# Reviewing a minibinder at the tryptophan site of a PH domain-containing protein

A tryptophan stood out on the largely helical surface studied here, among methionines, a leucine, a cysteine and several charged side chains. The target was a PH domain-containing protein from Actinomycetes, possibly a single domain of it, and the binder was a 77-residue minibinder. Nothing was measured in the laboratory; all structures and binding effects were computed.

Target sequence: MADIPEEAIDNWISAVANLHDYATRDPADARAADEAVAMLWSGYGYQDAPMQVLRMFCQAIEAGYATALRDVREGRYDAEIQTWRPDLGTF

Starting binder sequence: SSELDQRKQETIKYGNYHLGAYITKAGNPEILKLLEELMAVIKSLDDNIATTTEEELEEIERRIEEIVRRLEEIAAQ

Folding the sequences together gives this model.
């Protein structure tokens, strides 16, 4: 009987990887997300986590970053952004 | 404070930058192996920052550059 089984962790890793593949399907968004994570990680410097955990977290960050770029490009949240961050001009 | 100390910090930043740039592609076993090597090199420098000599730092820099070159080659395929 599974407790916190290795199989469930693998399923989560796969689900995040699939989410990341979808979110970063536009090559320009993928390149921007890679750069954003690289810049973030250069300042963070954490090296003591398992590689698959680091990968999963960074895939999640990239998915959010790429999705935000698409949302801004498409105007999806323009009204909300104007309210939350009026300092982001040109809406 | 010294030029050597500044080089050590820049080397750590450079290594971490590339770790972040490629970690999402670690499903590729060649990339995973290179990132594990990169992480180990950065950790060794970070753990021994105060006692690392210029000669040791030069070897670390060479090893990081080779890892980065290999990562770039795989990504360019």
């Amino acid at each position: 009987m599974a407790d916190i089984p290795e199989e469930a962790i693998d399923n989560w890793i796969s689900a995040v990887a699939n989410l990341h593949d979808y979110a970063t399907r536009d090559p320009a968004d993928a390149r921007a997300a890679d750069e954003a994570v690289a810049m973030l990680w250069s300042g963070y410097g954490y090296q003591d986590a398992p590689m698959q955990v680091l990968r999963m977290f960074c895939q999640a960050i990239e998915a959010g970053y790429a999705t935000a770029l698409r949302d801004v490009r498409e105007g999806r949240y323009d009204a909300e952004i104007q309210t939350w961050r009026p300092d982001l001009g040109t809406f | 404070s010294s030029e050597l100390d500044q080089r050590k910090q820049e080397t750590i930043k450079y290594g971490n930058y590339h770790l972040g740039a490629y970690i999402t592609k670690a499903g590729n076993p060649e990339i995973l192996k290179l990132l594990e090597e990169l992480m180990a090199v950065i950790k060794s420098l970070d753990d021994n920052i105060a006692t690392t000599t210029e000669e040791e730092l030069e070897e670390i820099e060479r090893r990081i550059e080779e890892i980065v070159r290999r990562l770039e080659e795989i990504a360019a395929q």

In the starting model, the binder's first helix lay against target Glu35, Ala38, Trp41 and their neighbors. The following loop reached target Asp34 and the stretch from Met51 to Glu62, while the second helix gathered around target Met51. Each variant was made from the running best, initially this design.

## N16H

Binder Asn16, in the first helix, touched target Trp41, Ser42 and Gly45 and hydrogen-bonded to Gln47. Changing it to histidine left predicted binding about the same, and the starting design remained the running best. His16 kept all of this except the Ser42 contact, suggesting that another polar side chain could do much the same job.

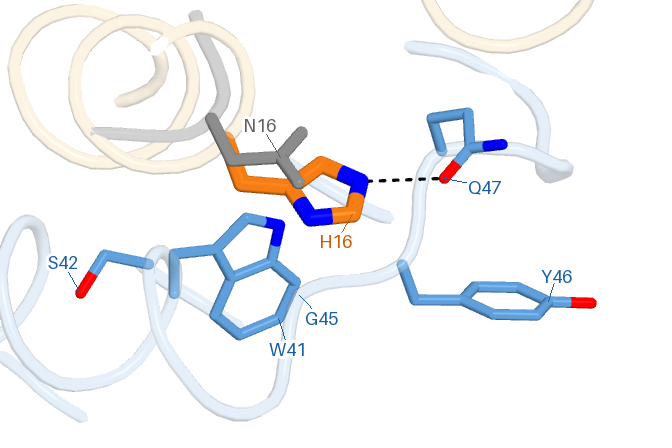
N16H beside target Trp41, Ser42, Gly45 and Gln47, with the old side chain gray, the new one orange and target residues blue. Throughout, dashed lines are the polar contacts of just the one model drawn; some don't hold up in repeat predictions, and the text doesn't count them.

## L19F

Binder Leu19, in the first helix, rested against target Trp41 and was changed to phenylalanine. The predicted effect was positive, and this variant became the running best.

Phe19 lay against target Met51 and Leu54 instead. The larger, flat ring probably covered this hydrophobic patch better, enough to outweigh losses elsewhere: binder Ile23 left target Met51, and binder Lys43 lost its salt bridge to target Asp48.

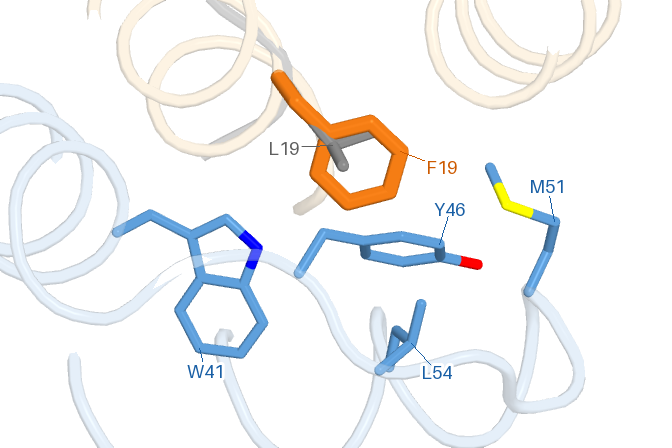
L19F among target Trp41, Tyr46, Met51 and Leu54.

## T24K

Lysine replaced binder Thr24, a loop residue that touched target Cys58, Gln59 and Glu62 and made backbone hydrogen bonds to Arg55 and Gln59. The change was computed to be strongly unfavorable.

Lys24 kept the Arg55 bond and Glu62 contact but left Cys58 and Gln59, reaching target His20 and forming a salt bridge with Asp34. Binder Lys25 lost its own bridge to that aspartate. The new lysine apparently displaced an existing charge pair while giving up threonine's close fit.

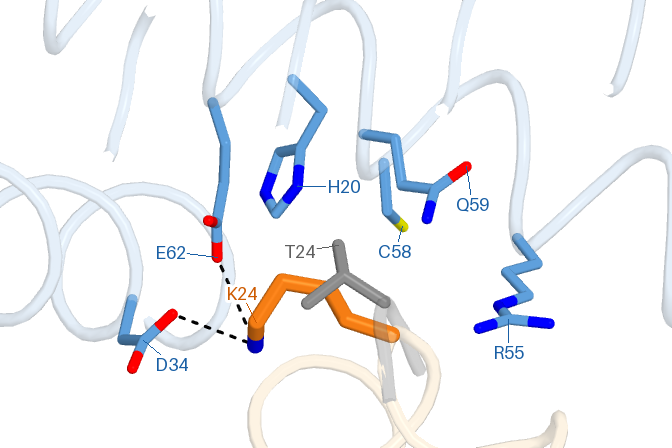
T24K with target His20, Asp34, Arg55, Cys58, Gln59 and Glu62.

## I23L

Binder Ile23, in the loop, sat against target Leu54, Arg55 and Cys58. Exchanging it for leucine was predicted to impair binding severely. The variant could not be placed reliably on the target, so its contacts were unknown. Because the two side chains share a size and differ in where they branch, shape probably mattered here.

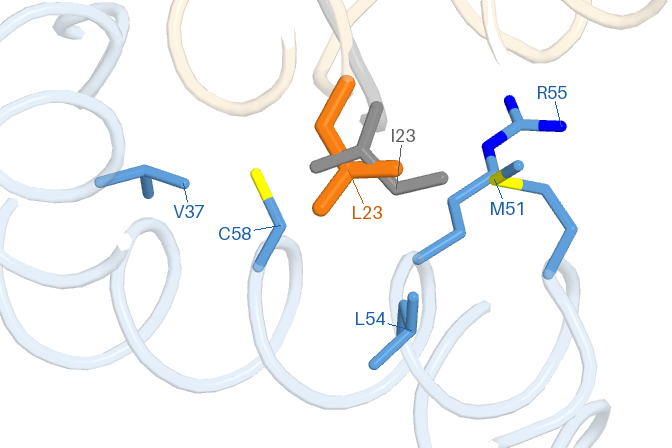
I23L near target Val37, Leu54, Arg55 and Cys58.

## N16M, F19W and M39Y

In the running best, binder Asn16 touched target Trp41 and Gly45, binder Phe19 touched target Met51 and Leu54, and binder Met39, in the second helix, also met Met51. Changing them to methionine, tryptophan and tyrosine, respectively, had a large negative predicted effect.

Met16 kept the same partners, Trp19 added target Trp41, and Tyr39 added target Tyr46 and Gln47, hydrogen-bonding to the latter's backbone. However, binder Ile23 lost target Leu54, binder Leu35 lost target Met51, and binder Thr24 lost its bond to target Gln59. The bulkier rings may have disturbed neighboring packing, although no single change could be blamed.

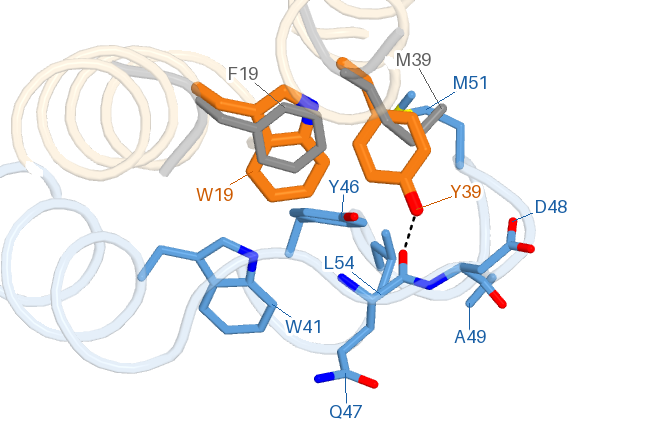
M39Y and F19W with target Trp41, Tyr46, Gln47, Met51 and Leu54.

## Y17L, I23V and L32I

Binder Tyr17, in the first helix, hydrogen-bonded to target Glu35 and lay across target Ala38, Met39 and Ser42. It became leucine, while binder Ile23, against target Leu54, Arg55 and Cys58, became valine, and second-helix Leu32, against target Met51, became isoleucine. Together the changes were computed to be highly unfavorable.

Leu17 retained only Ala38 and Ser42, Val23 lost Leu54, and Ile32 hardly reached Met51. Binder Thr24 gained a hydrogen bond to target Glu62 but lost its backbone bond to Arg55. Thinner packing at any of the changed positions could have contributed.

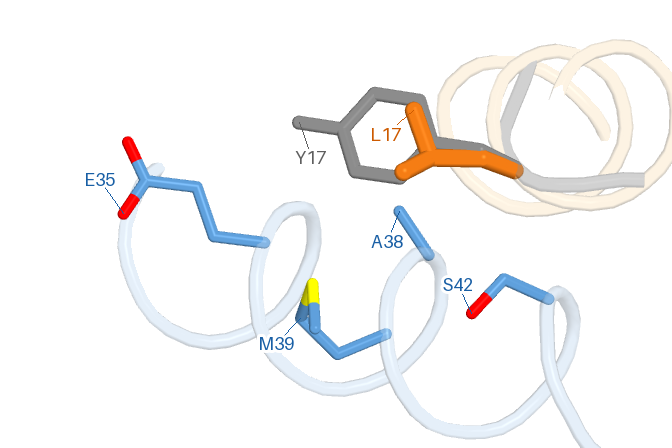
Y17L beside target Glu35, Ala38, Met39 and Ser42.

## G20K

Binder Gly20, in the first helix, only grazed target Asp34, Val37, Ala38 and Trp41. With lysine there, the predicted effect was strongly negative. No dependable bound arrangement emerged. Glycine probably let the helix approach the target closely, leaving little room for a long, charged side chain.

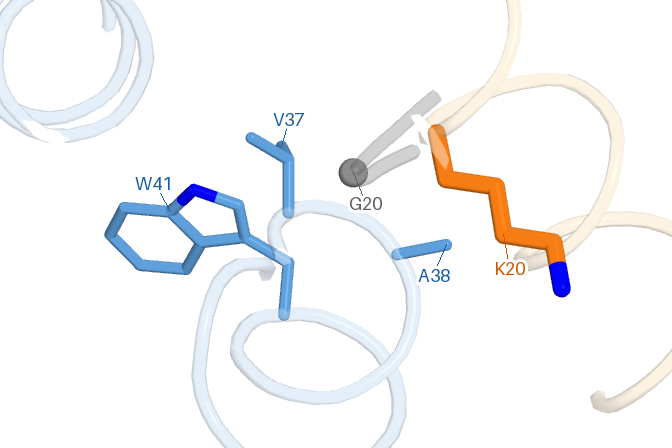
G20K facing target Val37, Ala38 and Trp41.

## K13H, G20F and M39V

Histidine replaced binder Lys13, a first-helix residue that brushed target Ser42. Phenylalanine replaced binder Gly20, near target Val37 and Trp41, and valine replaced binder Met39, which touched target Met51. The combination was predicted to impair binding greatly.

His13 stayed peripheral, Val39 touched target Gln47 instead, and Phe20 contacted target Val37, Trp41, Tyr46 and Cys58. Despite some polar gains elsewhere, binder Tyr17 lost target Glu35 and binder Asn16 lost target Trp41. The ring may have shifted the first helix, consistent with G20K, but its effect was not isolated.

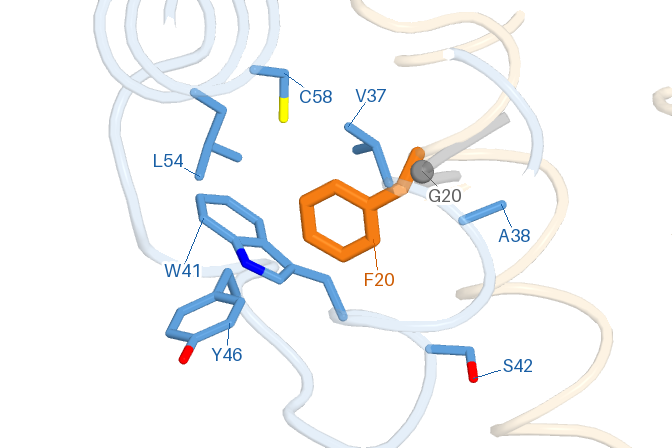
G20F among target Val37, Trp41, Tyr46 and Cys58.

## F19R

Binder Phe19, against target Met51 and Leu54, was changed to arginine. This was computed to be very unfavorable. Arg19 made only glancing contacts around target Trp41 and Leu54, while binder Tyr17 lost target Glu35 and binder Thr24 lost its bond to target Gln59. A flexible, charged side chain was probably a poor cover for the hydrophobic patch.

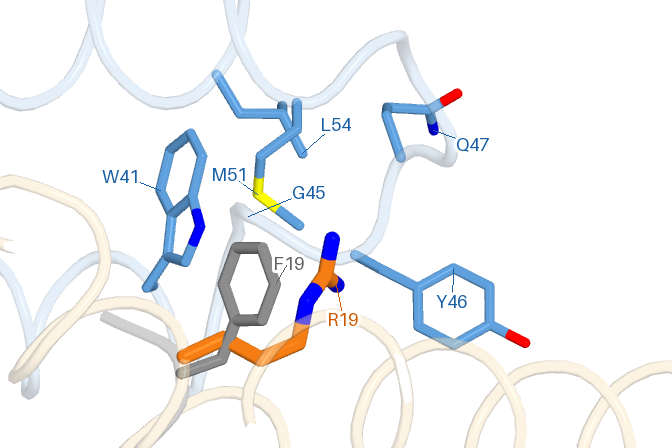
F19R with target Trp41, Gln47, Met51 and Leu54.

## Y17H, G20R and G27Q

This variant put histidine at binder Tyr17, the partner of target Glu35, and arginine at binder Gly20, close to target Val37 and Trp41. It also put glutamine at the loop's Gly27, which skimmed target Arg55. The predicted effect was negative and large. No trustworthy complex was obtained. Crowding at position 20 would fit the earlier variants, though the other changes may also have hurt.

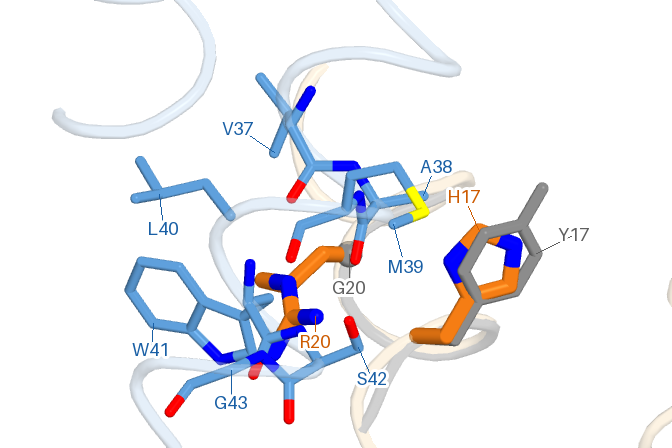
G20R and Y17H, laid onto the earlier design's pose, near target Val37, Ala38, Met39 and Trp41.

## L35W

Binder Leu35, in the second helix, touched target Met51. Tryptophan in its place was predicted to impair binding sharply. Trp35 reached both target Met51 and Leu54, but binder Phe19 and Glu36 lost Met51, and binder Thr24 lost its bond to target Gln59. The large ring seemed to compete for a surface that was already covered.

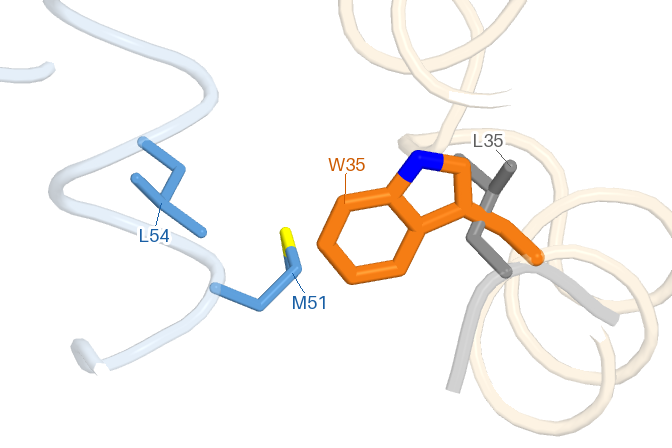
L35W beside target Met51 and Leu54.

## I23G

Glycine replaced binder Ile23, removing the side chain that met target Leu54, Arg55 and Cys58. The change was computed to be highly unfavorable. Gly23 made only faint contact with Arg55 and Cys58. Lost hydrophobic packing and a more flexible loop were both plausible causes.

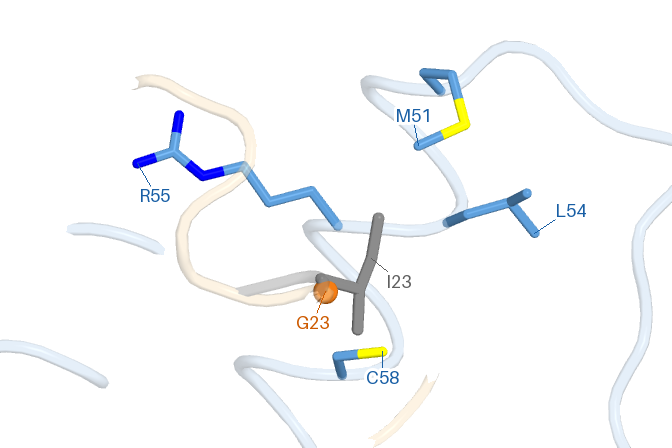
I23G with target Met51, Leu54, Arg55 and Cys58.

## K13Q, N16R and E36N

Binder Lys13, at the edge of target Ser42, became glutamine, and binder Asn16, against target Trp41 and Gly45, became arginine. Second-helix Glu36, against target Met51, became asparagine. The predicted effect of the set was strongly negative. The binder's placement was too uncertain for contacts to explain the result or single out a change.

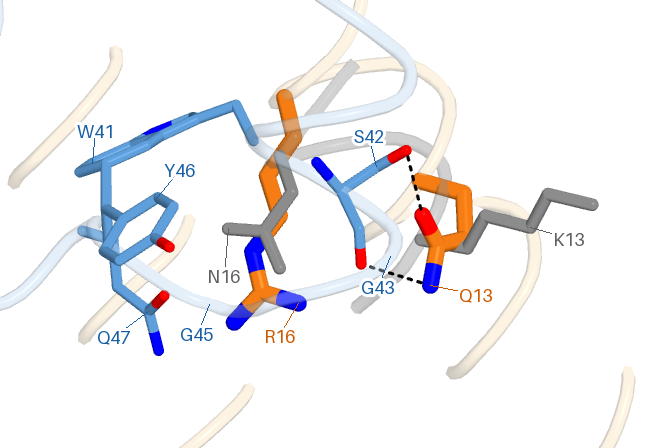
N16R and K13Q near target Trp41, Ser42, Gly45 and Gln47.

## I23A

Binder Ile23, against target Leu54, Arg55 and Cys58, was shortened to alanine. This was predicted to impair binding, though less than glycine or leucine had.

Ala23 held only Cys58. Binder Thr24 lost its bond to target Gln59 and binder Glu36 left target Met51, while binder Lys43 regained its bridge to target Asp48. A methyl group perhaps preserved some packing and loop stiffness without imposing leucine's shape.

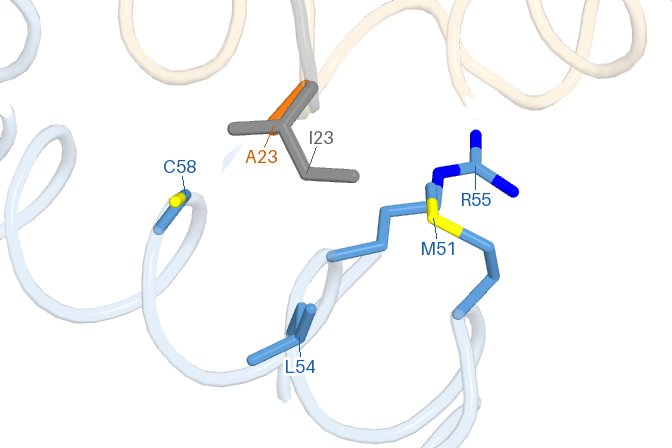
I23A beside target Met51, Leu54, Arg55 and Cys58.

## K13Q

Binder Lys13, in marginal contact with target Ser42, was changed to glutamine alone. The predicted effect was essentially neutral, and the running best stayed as it was. Gln13 was equally peripheral, although binder Thr24 lost its bond to target Gln59. This pointed to N16R, E36N or the combination as the source of that earlier variant's penalty.

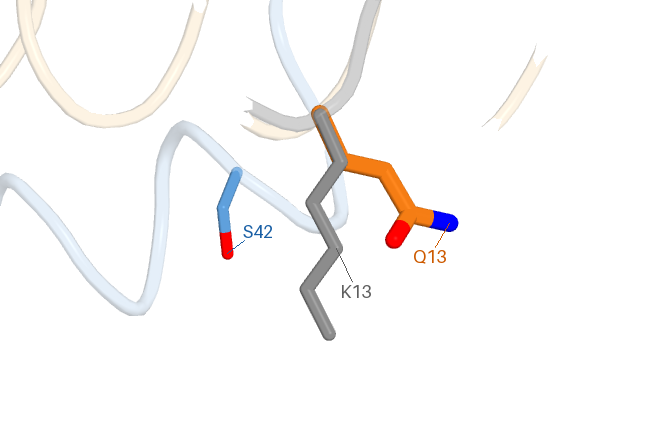
K13Q next to target Ser42.

## Y17Q, I23L and M39F

Glutamine replaced binder Tyr17, which spanned target Glu35 to Ser42. Leucine replaced binder Ile23, against target Leu54, Arg55 and Cys58, and phenylalanine replaced binder Met39, against target Met51. These changes were computed to be very unfavorable, and no reliable binding geometry was found. I23L had behaved the same way alone and may have been sufficient.

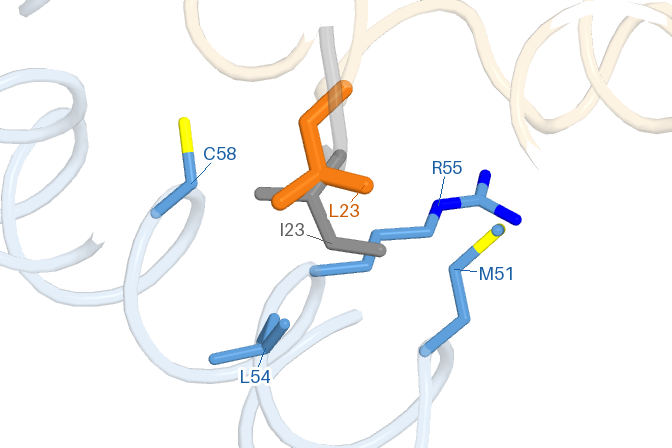
I23L among target Met51, Leu54, Arg55 and Cys58.

## A21L, D46E and D47N

Binder Ala21, in the first helix, scarcely reached target Asp34 and Ala38 and was changed to leucine. Binder Asp46 and Asp47, second-helix residues without persistent target contacts, became glutamate and asparagine. The variant was predicted to improve binding and became the running best.

Leu21 settled against Asp34 and Ala38. Glu46 brushed target Gln47, Asn47 still had no regular partner, and binder Lys43 gained contact with Gln47. Leucine plausibly filled spare room, but removing a negative charge may also have helped against this acid-rich site, and no variant separated the changes.

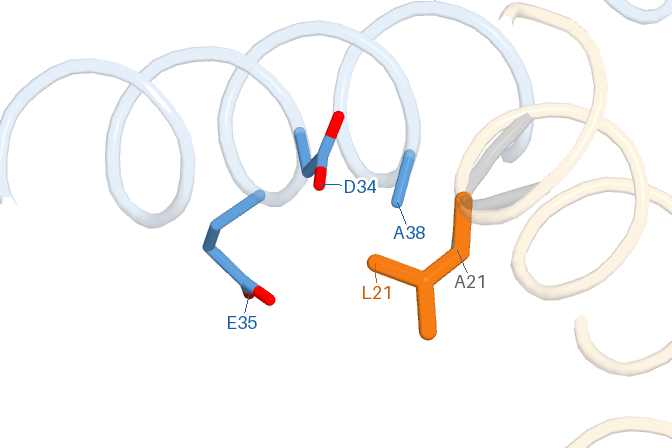
A21L beside target Asp34, Glu35 and Ala38.

## The design with L19F, A21L, D46E and D47N

The best design overall carried these four changes. Their combined predicted effect was strongly positive relative to the start, and the interface was modelled with confidence.

Final binder sequence: SSELDQRKQETIKYGNYHFGLYITKAGNPEILKLLEELMAVIKSLENNIATTTEEELEEIERRIEEIVRRLEEIAAQ

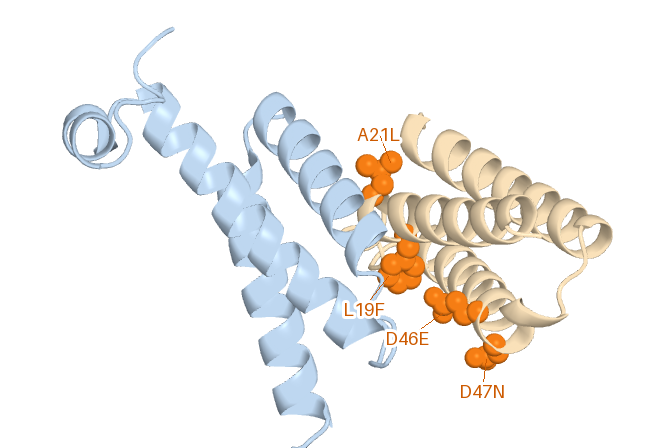
The whole final complex, with the target pale blue, the binder pale orange and the side chains changed by L19F, A21L, D46E and D47N as orange spheres.

## What the predictions favored at this site

The predictions favored a closely fitted hydrophobic center: phenylalanine at binder position 19 against target Trp41, Met51 and Leu54, and isoleucine at 23 against target Leu54, Arg55 and Cys58. Binder Leu32, Leu35, Glu36 and Met39 completed the cover around target Met51.

Around that center, the favored binder kept glycine at 20 for close approach and a compact threonine at 24, with Lys25 paired to target Asp34. Binder Tyr17, bonded to target Glu35, and binder Leu21, over target Ala38, also belonged to the preferred interface, though neither was tested alone. Binder position 13 tolerated glutamine, and 16 tolerated histidine.

The predictions argued against arginine at binder position 19, large side chains at 20, shrinking or rebranching 23, lysine at 24 and tryptophan at 35. Added bulk was often unfavorable when its new contacts came at the expense of those its neighbors already made.